User: How does this antibody Fv sit on its target, a putative Se/S carrier protein-like domain-containing protein from Clostridia?

Target: MEDILFTFHNTHHSILAEKILLEANIPVKVMPMPEVITAGCGLCLRLPEADGLCAYHLLKSSSISPRGIYRKNSGLYVELQIETLHT

Starting design: VH: QITLKESGPTLVKPTQTLTLTCTFSGFSLDDVLIDVSWIRQPPGKALEWLASIFWYDYKFYNPSLKSRLTVTKDTSKNQVVLTMTNMDPVDTATYYCARSYMGVYDYWGQGTLVTVSS VL: DIQMTQSPSSLSTSVGDRVTITCRASQDIDNFLAWYQQKPGKAPKLLIYDATSLQSGVASRFSGSGSGTDFTFTISSLQPEDVATYFCQQYDFDPFTFGQGTKLEIK

A model of the two together, with the target as the first chain:
């Protein structure tokens, strides 16, 4: 199962999301925003795809919505829709 | 009552390093949603964000100036320190420290004018 | 970086008049938009956050509207003490950026 990236509106949202997900025992890692997604200024979260749907709903319940969800495919990032995330 | 106050030199020569201290009271950097930021305003020009520092000691810099900026904190003294290297006359500005809640600057220091000239 | 463009750059009007200032973002910033008032020699003061929310202690004649890329700041009835420069700020994308300001004067 590959890792996915959650991107957020700004650094404050990324930091809050990390806290919420770690408290829920979701193994997230903070990483720099990939330049191909946006200007290389900011943070995003890397997490297992298997945890993606649970993480998304947990963040929504705390009034945080990821700006985007991505998977790395052949050196490119492909944006995912929440409906495509599975267990 | 939340206050912030900038202190440091008001005159700096070209190529020198500027060090500014922000002393704050009435809040702590113990909430992940709060940061202290440095923002400058050249005379008659727009505000420019420089750097932010969070409770986690996470630091974030304006990419156009990142190589010249360092921000640090001393939570025991409620102080945040900005260092900016290789000052140039174009860096002449009023420098503010401000508190951000979720990226919105709800409290500002009075500002300090720093003039860079020979 | 997201460019914030204000219009007009300066404005002169009469006490009691309705004042409208616009701010345009170069990209969609949702409602992550704040408005500040800055009087000469003073630090900015937060008036509006989240595009439309009035900061505590701010007079009700100030309001904000819009979302996405186009935002409007309104003073319903201009008072003498409202002479200042007004700035918008986006906080949706890092780095945060400010509009160039609108200088408001009374005729």
């Amino acid at each position: 199962m590959e890792d996915i990236l959650f991107t957020f509106h700004n650094t404050h949202h990324s930091i809050l999301a990390e806290k919420i997900l770690l408290e829920a025992n979701i193994p997230v890692k903070v990483m720099p925003m990939p330049e191909v997604i946006t200007a290389g200024c900011g943070l995003c979260l890397r997490l297992p795809e298997a945890d993606g749907l649970c993480a998304y709903h947990l963040l929504k319940s705390s009034s945080i919505s990821p700006r985007g969800i991505y998977r790395k495919n052949s050196g490119l990032y492909v944006e995912l829709q929440i409906e495509t995330l599975h267990t | 009552q939340i206050t912030l106050k900038e202190s440091g030199p008001t005159l700096v020569k070209p190529t020198q390093t500027l060090t500014l201290t922000c002393t704050f009271s009435g809040f702590s950097l113990d909430d992940v949603l709060i940061d202290v930021s440095w923002i400058r305003q050249p005379p008659g020009k727009a505000l420019e964000w420089l750097a932010s520092i969070f409770w986690y000691d996470y630091k974030f810099y304006n990419p156009s100036l990142k190589s010249r900026l360092t921000v640090t904190k001393d939570t025991s003294k409620n102080q945040v320190v900005l260092t900016m290297t290789n000052m140039d006359p174009v860096d002449t500005a009023t420098y503010y420290c401000a508190r951000s809640y979720m990226g919105v600057y709800d409290y500002w220091g009075q500002g300090t004018l720093v003039t860079v000239s020979s | 970086d997201i460019q914030m463009t204000q219009s007009p750059s300066s404005l002169s009007t009469s006490v009691g008049d309705r004042v409208t200032i616009t701010c345009r973002a170069s990209q969609d910033i949702d409602n992550f938009l704040a408005w500040y008032q800055q009087k000469p020699g003073k630090a900015p003061k937060l008036l509006i956050y989240d595009a439309t929310s009035l900061q505590s202690g701010v007079a009700s004649r100030f309001s904000g509207s819009g979302s996405g890329t186009d935002f409007t700041f309104t003073i319903s009835s201009l008072q003498p003490e409202d002479v200042a420069t007004y700035f918008c700020q986006q906080y949706d994308f890092d780095p945060f950026t400010f509009g160039q300001g609108t200088k408001l004067e009374i005729k």

Model: It covers a helix and neighboring loops. The structures and binding effects described here may be plausible, but all are computed, not measured. Numbering is sequential along each chain; H: and L: mark the antibody's heavy and light chains, and target residues have no prefix.

Along the helix, H:F54 rests against T11, H12 and I15, H:D35 hydrogen-bonds to H12, and H:M102 meets H12 and H13. H:Y56 and H:Y58 lie against I15, H:L33 against L16, and H:V32 against K19.

In the light chain, L:D94 hydrogen-bonds to T11, L:F96 touches N10 and H12, and L:F32 covers H9 and H13. L:D92 hydrogen-bonds to H9 and forms a salt bridge with R67, a strand residue that L:F93 also touches.

User: What does L:D92Y do?

Model: It is predicted to bind about as well as the start, which remains the best design so far. This CDR-L3 tyrosine keeps the H9 contacts, gives up the R67 salt bridge and gains a backbone hydrogen bond to N10. Meanwhile, L:F93 takes over from L:F32 against H9. The gains and losses may cancel.

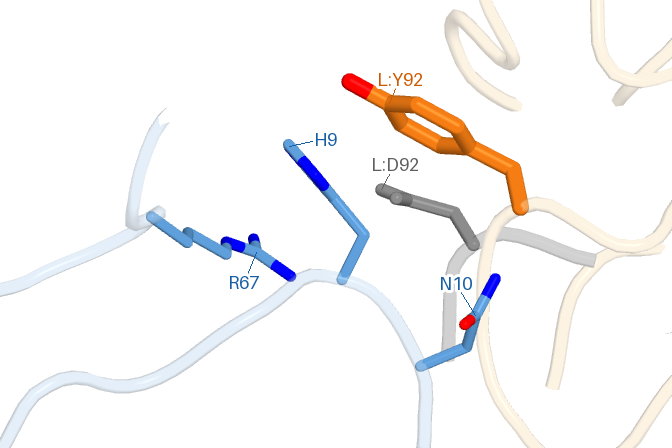
L:D92Y is shown with the old side chain in gray, the new in orange, and target H9, N10 and R67 in blue. The close-ups each come from a single predicted structure, whose polar contacts are dashed; the discussion ignores those that don't recur across predictions.

User: And L:D94G?

Model: This mutant is predicted to bind worse than the start. The CDR-L3 aspartate touches N10 and C41 and hydrogen-bonds to both the side chain and backbone of T11. Glycine has no side chain to do this, a likely cause, though the mutant cannot be placed reliably.

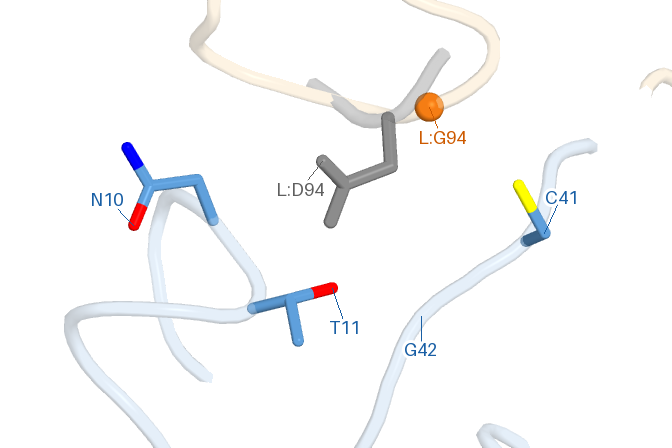
L:D94G is shown with target N10, T11, C41 and G42.

User: What about L:F96L?

Model: The replacement is predicted to destabilize the complex. The original CDR-L3 ring lies against N10 and H12. The new contacts are uncertain, but leucine may be a poor substitute for a flat aromatic face beside histidine.

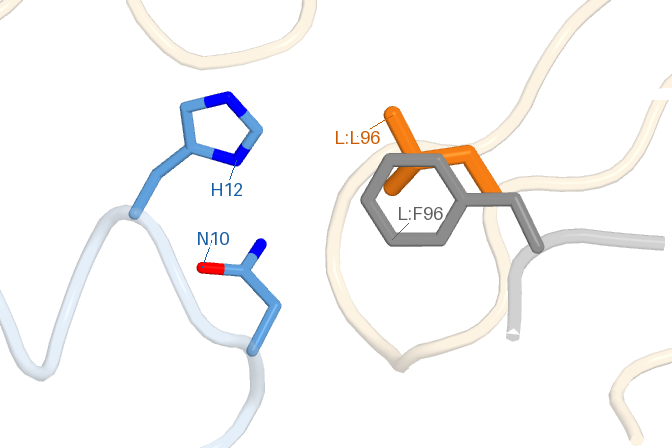
L:F96L appears beside target N10 and H12.

User: How does H:F60V+L:F32W fare?

Model: It is predicted to bind worse than the start. H:F60 in CDR-H2 only grazes T11 and C41, while L:F32 in CDR-L1 covers H9 and H13. Tryptophan might crowd those histidines, but there is no dependable structure, and neither replacement is tested alone.

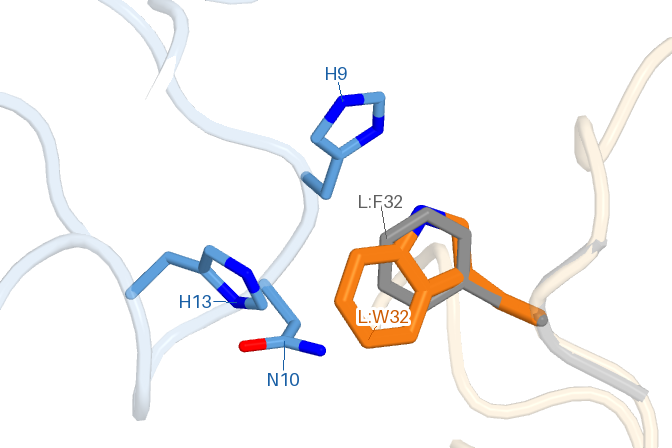
L:F32W is laid onto the earlier design's pose near target H9, N10 and H13.

User: And H:D35L+L:D92W?

Model: This pair is predicted to destabilize the complex, so the start stays ahead. Leucine cannot reproduce the hydrogen bond from H:D35 in CDR-H1 to H12, and tryptophan cannot form a salt bridge with R67. Either loss could matter; how the mutant sits is unresolved.

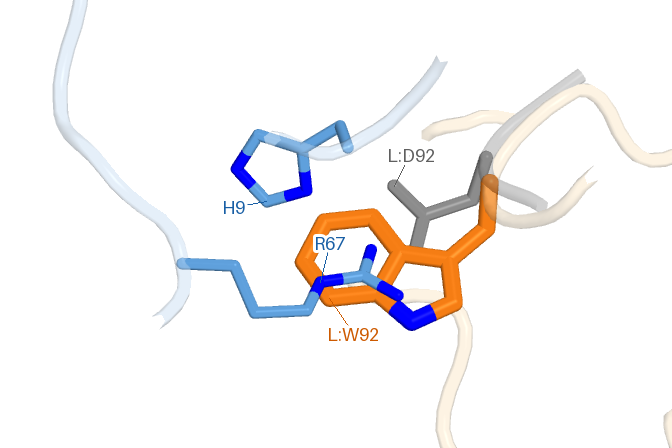
L:D92W is overlaid on the earlier design's pose beside target H9 and R67.

User: What happens with H:F60S+L:F93E?

Model: It is predicted to bind better and becomes the best design so far. In CDR-L3, L:E93 still lies against R67 and adds a salt bridge to it. The smaller H:S60 just brushes T11, and H:V32 gains contact with L16. Charge pairing is a plausible explanation, although the two replacements cannot be credited separately.

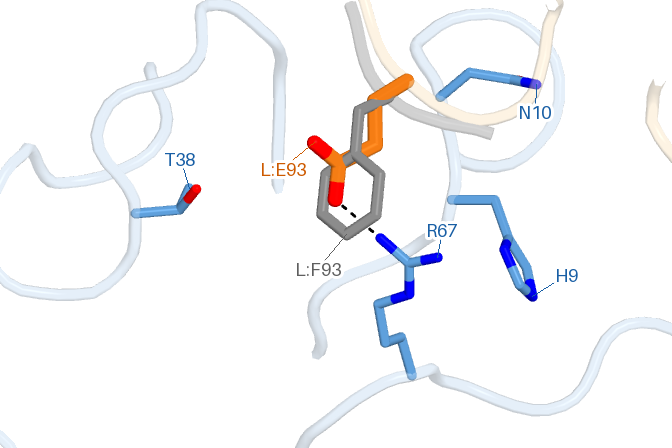
L:F93E is shown with target H9, N10, T38 and R67.

User: From there, what does H:S100N+L:F96T do?

Model: That mutant is predicted to bind far worse. H:S100 in CDR-H3 hydrogen-bonds to H12, and L:F96 touches both H12 and N10. No reliable arrangement emerges, but lengthening the serine while removing the ring may spoil the fit around H12.

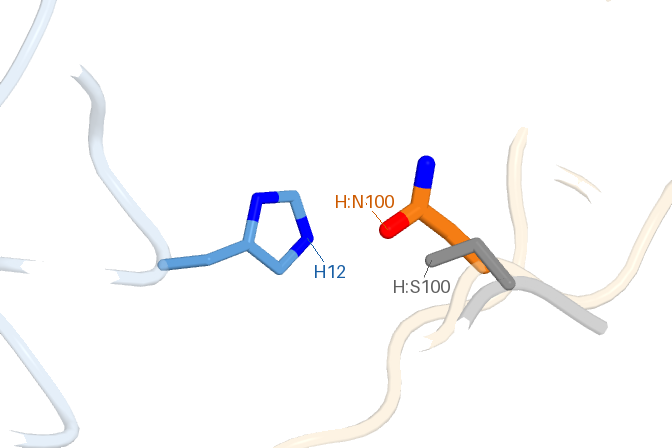
H:S100N appears beside target H12.

User: What about H:M102G+L:D92E+L:E93D?

Model: Together they are predicted to destabilize the complex greatly. Glycine removes the CDR-H3 side chain that meets H12 and H13. Both light-chain acids keep their charge but change length, which could disturb their salt bridges with R67. With the new geometry uncertain, the cause stays open.

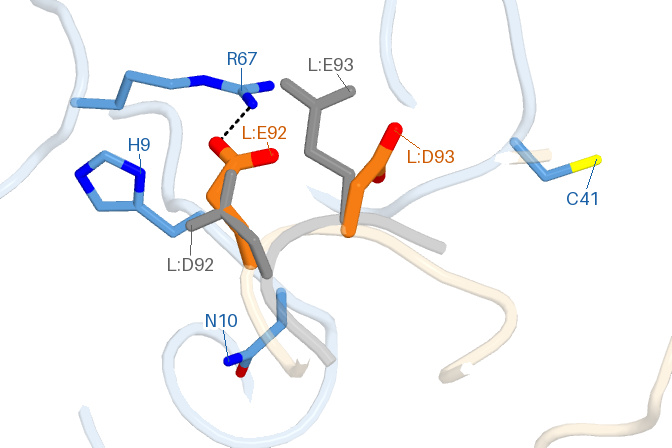
L:D92E+L:E93D is shown with target H9, N10, C41 and R67.

User: And L:F32K?

Model: It is predicted to bind far better and is carried forward. The ring's contacts with H9 and H13 disappear, and lysine makes no lasting contact with the target. Elsewhere, H:Y58 gains contact with strand residues V30 and L43, while L:D92 trades its H9 hydrogen bond and R67 salt bridge for a backbone hydrogen bond to N10. Removing the ring may let the antibody settle differently, but the lysine's own contacts do not explain the gain.

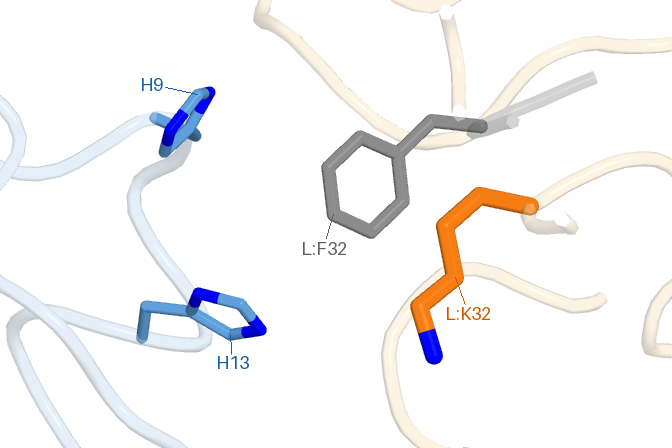
L:F32K appears with target H9 and H13.

User: How does H:W55V compare?

Model: This replacement is predicted to stabilize the complex further, and it is kept. The CDR-H2 tryptophan only skims I15, E18 and K19, and valine retains a faint touch on I15. Less bulk may suit this spot beside the helix, though the contacts give no clear reason.

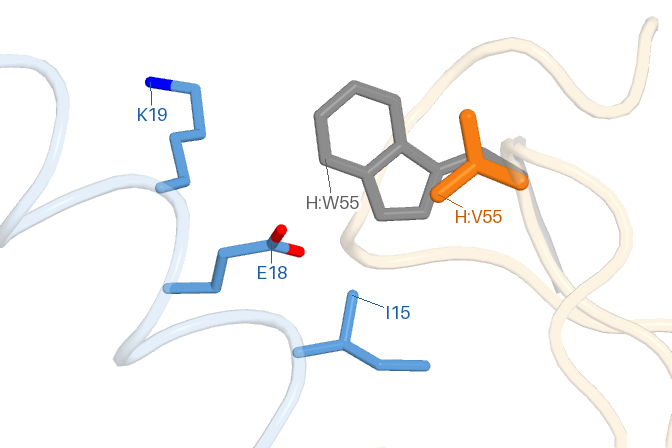
H:W55V is shown with target I15, E18 and K19.

User: What does H:Y56K+L:S53T+L:D92F do?

Model: The mutant is predicted to bind better, so all three enter the best design so far. Where H:Y56 by now only grazes E18, lysine forms a salt bridge with it. L:F92 keeps the backbone hydrogen bond to N10 and lays its ring against H9. Neither L:S53 nor L:T53, in CDR-L2, touches the target consistently. The charge pair and the ring may both help, but their shares are unknown.

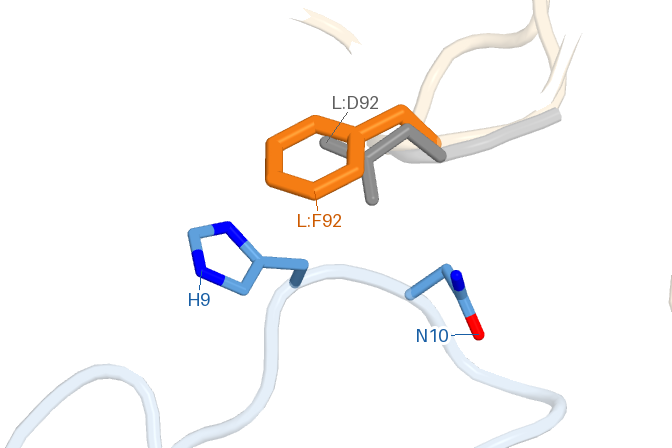
L:D92F appears beside target H9 and N10.

User: And H:F54N+H:Y58F+L:F96Y?

Model: It is predicted to bind far worse than the best design so far. H:F54 covers T11, H12 and I15, whereas asparagine scarcely reaches I15. H:F58 keeps its hydrophobic neighbors but loses E18, having no hydroxyl to bond with it. L:Y96 keeps N10 and loses H12. H:S60 shifts to hydrogen bonding with T11, and contacts from H:V32 to K19 and H:P63 to C41 vanish. The combined loss along the helix probably matters most.

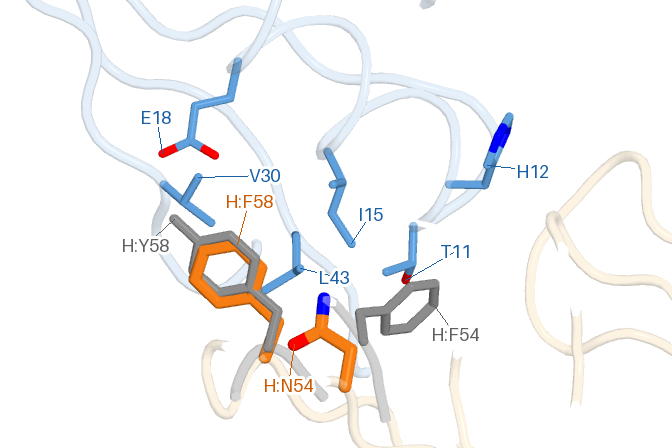
H:F54N+H:Y58F is shown with target T11, H12, I15, E18, V30 and L43.

User: What about H:Y58F+H:S60R?

Model: This pair is predicted to destabilize the complex severely. H:F58 holds on to I15 and V30 but loses L43 and the hydrogen bond to E18. H:R60 reaches beyond T11 to C41 and G42, yet the extra contact brings no net benefit. The missing hydroxyl, the bulky arginine or both could be responsible.

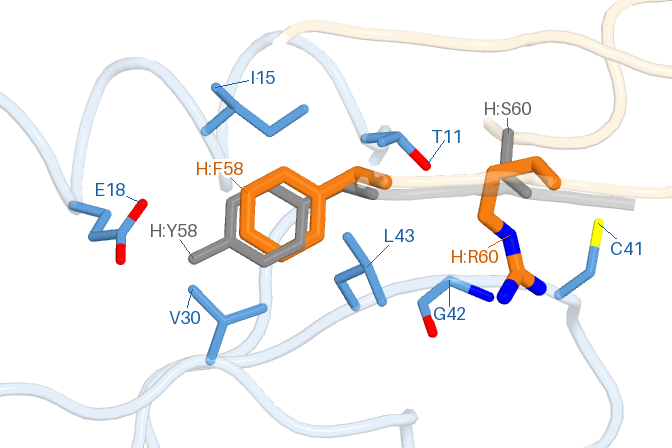
H:Y58F+H:S60R appears with target T11, I15, E18, V30, C41, G42 and L43.

User: How does L:D94K fare?

Model: It is predicted to bind far worse. The aspartate hydrogen-bonds to T11, touches N10 and C41, and here also shares a backbone hydrogen bond with H9. A short acid is well suited to accepting hydrogen bonds at the start of a helix, which lysine's side chain cannot do. That would explain the glycine result too, although neither mutant has a trustworthy structure.

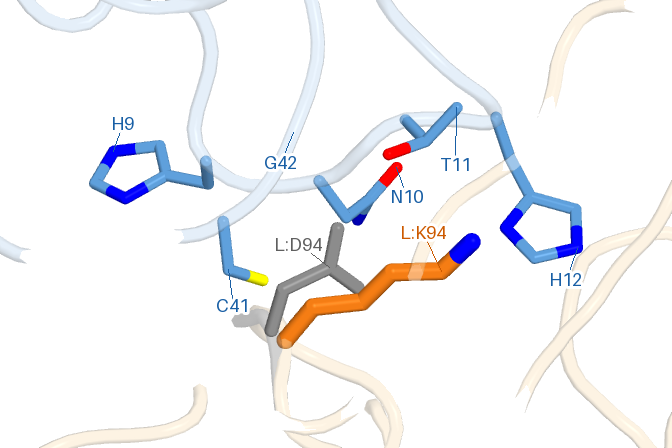
L:D94K is laid onto the earlier design's pose near target H9, N10, T11 and C41.

User: And H:D35L+H:M102S?

Model: These replacements are predicted to destabilize the complex greatly. Leucine loses the aspartate's hold on H12, and serine only brushes the histidine that methionine lay against. H12 also loses its hydrogen bonds with H:S100 and the H:G103 backbone, and its contact with L:F96. This suggests that the residues around H12 depend on one another.

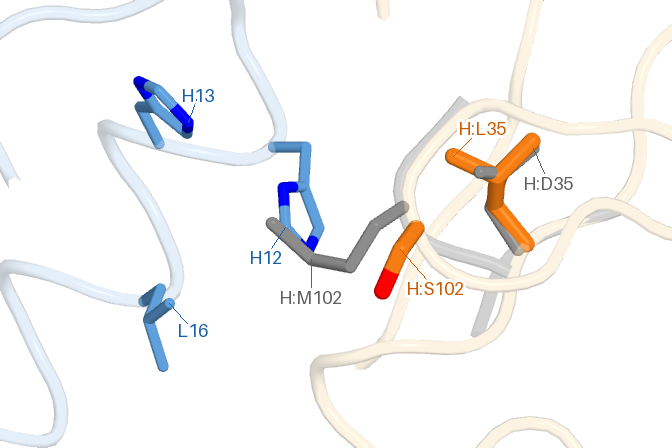
H:D35L+H:M102S is shown with target H12, H13 and L16.

User: What happens with H:D35M+L:F92L?

Model: The mutant is predicted to bind far worse. H:M35 makes no stable target contact, and H:S100, H:G103 and L:F96 again let go of H12, this time with H:M102 unchanged. That points to H:D35 as an organizer of the site. However, L:L92 also loses the ring's contact with H9, keeping just the backbone bond to N10, so it may share the blame.

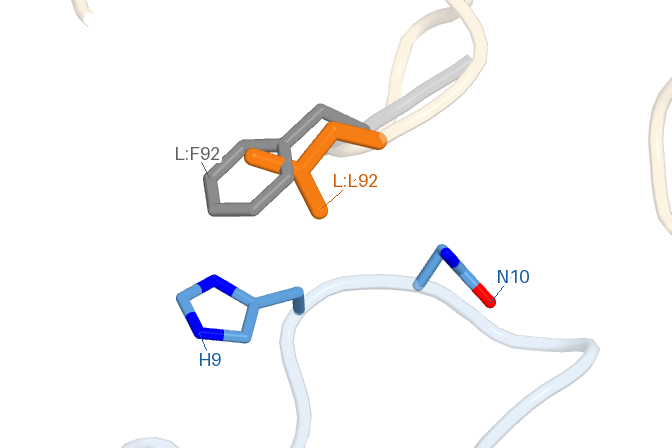
L:F92L appears beside target H9 and N10.

User: What about H:V32I+L:D94G?

Model: It is predicted to bind far worse than the best design so far. H:V32 in CDR-H1 touches I15 and K19, where isoleucine adds bulk, while glycine removes the side chain bonded to T11. The mutant's placement is uncertain. L:D94G is unfavorable alone in the starting design, making it the likelier cause, but H:V32I may contribute.

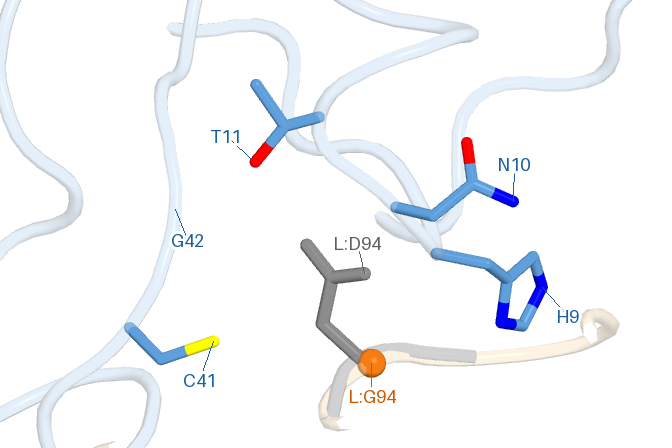
L:D94G is overlaid on the earlier design's pose with target H9, N10, T11, C41 and G42.

User: Which design ranks highest overall?

Model: The one carrying H:W55V+H:Y56K+H:F60S+L:F32K+L:S53T+L:D92F+L:F93E. It is predicted to bind far better than the start, and its interface is modelled with confidence.

Final design: VH: QITLKESGPTLVKPTQTLTLTCTFSGFSLDDVLIDVSWIRQPPGKALEWLASIFVKDYKSYNPSLKSRLTVTKDTSKNQVVLTMTNMDPVDTATYYCARSYMGVYDYWGQGTLVTVSS VL: DIQMTQSPSSLSTSVGDRVTITCRASQDIDNKLAWYQQKPGKAPKLLIYDATTLQSGVASRFSGSGSGTDFTFTISSLQPEDVATYFCQQYFEDPFTFGQGTKLEIK

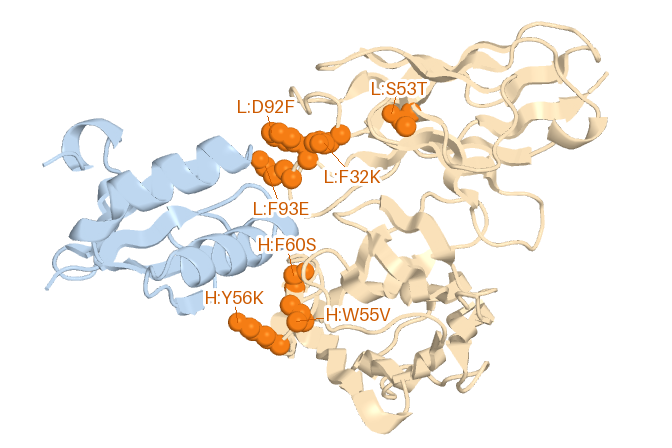
The whole final complex is shown with the target in pale blue, the antibody in pale orange, and side chains that differ from the start as orange spheres.

User: What does this target want from a binder?

Model: The predictions favor a close, partly polar fit around H12: hydrogen bonds from H:D35, H:S100 and the H:G103 backbone, enclosed by H:F54, H:M102 and L:F96. Beside it, they favor the short acid L:D94 at T11. The cases for L:D94 and L:F96 are the most direct, since each is replaced alone.

Farther out, the favored design pairs H:K56 with E18 and L:E93 with R67, and sets the L:F92 ring against H9. H:Y58 offers a ring to I15, V30 and L43 and a hydroxyl to E18. These preferences come from combined replacements, so each is less certain.

The predictions also favor L:K32 and H:V55 over the large aromatics that start there, even though they touch the target less. They weigh against glycine or lysine in place of L:D94, hydrophobic replacements for H:D35, and combinations that strip away the side chains surrounding H12.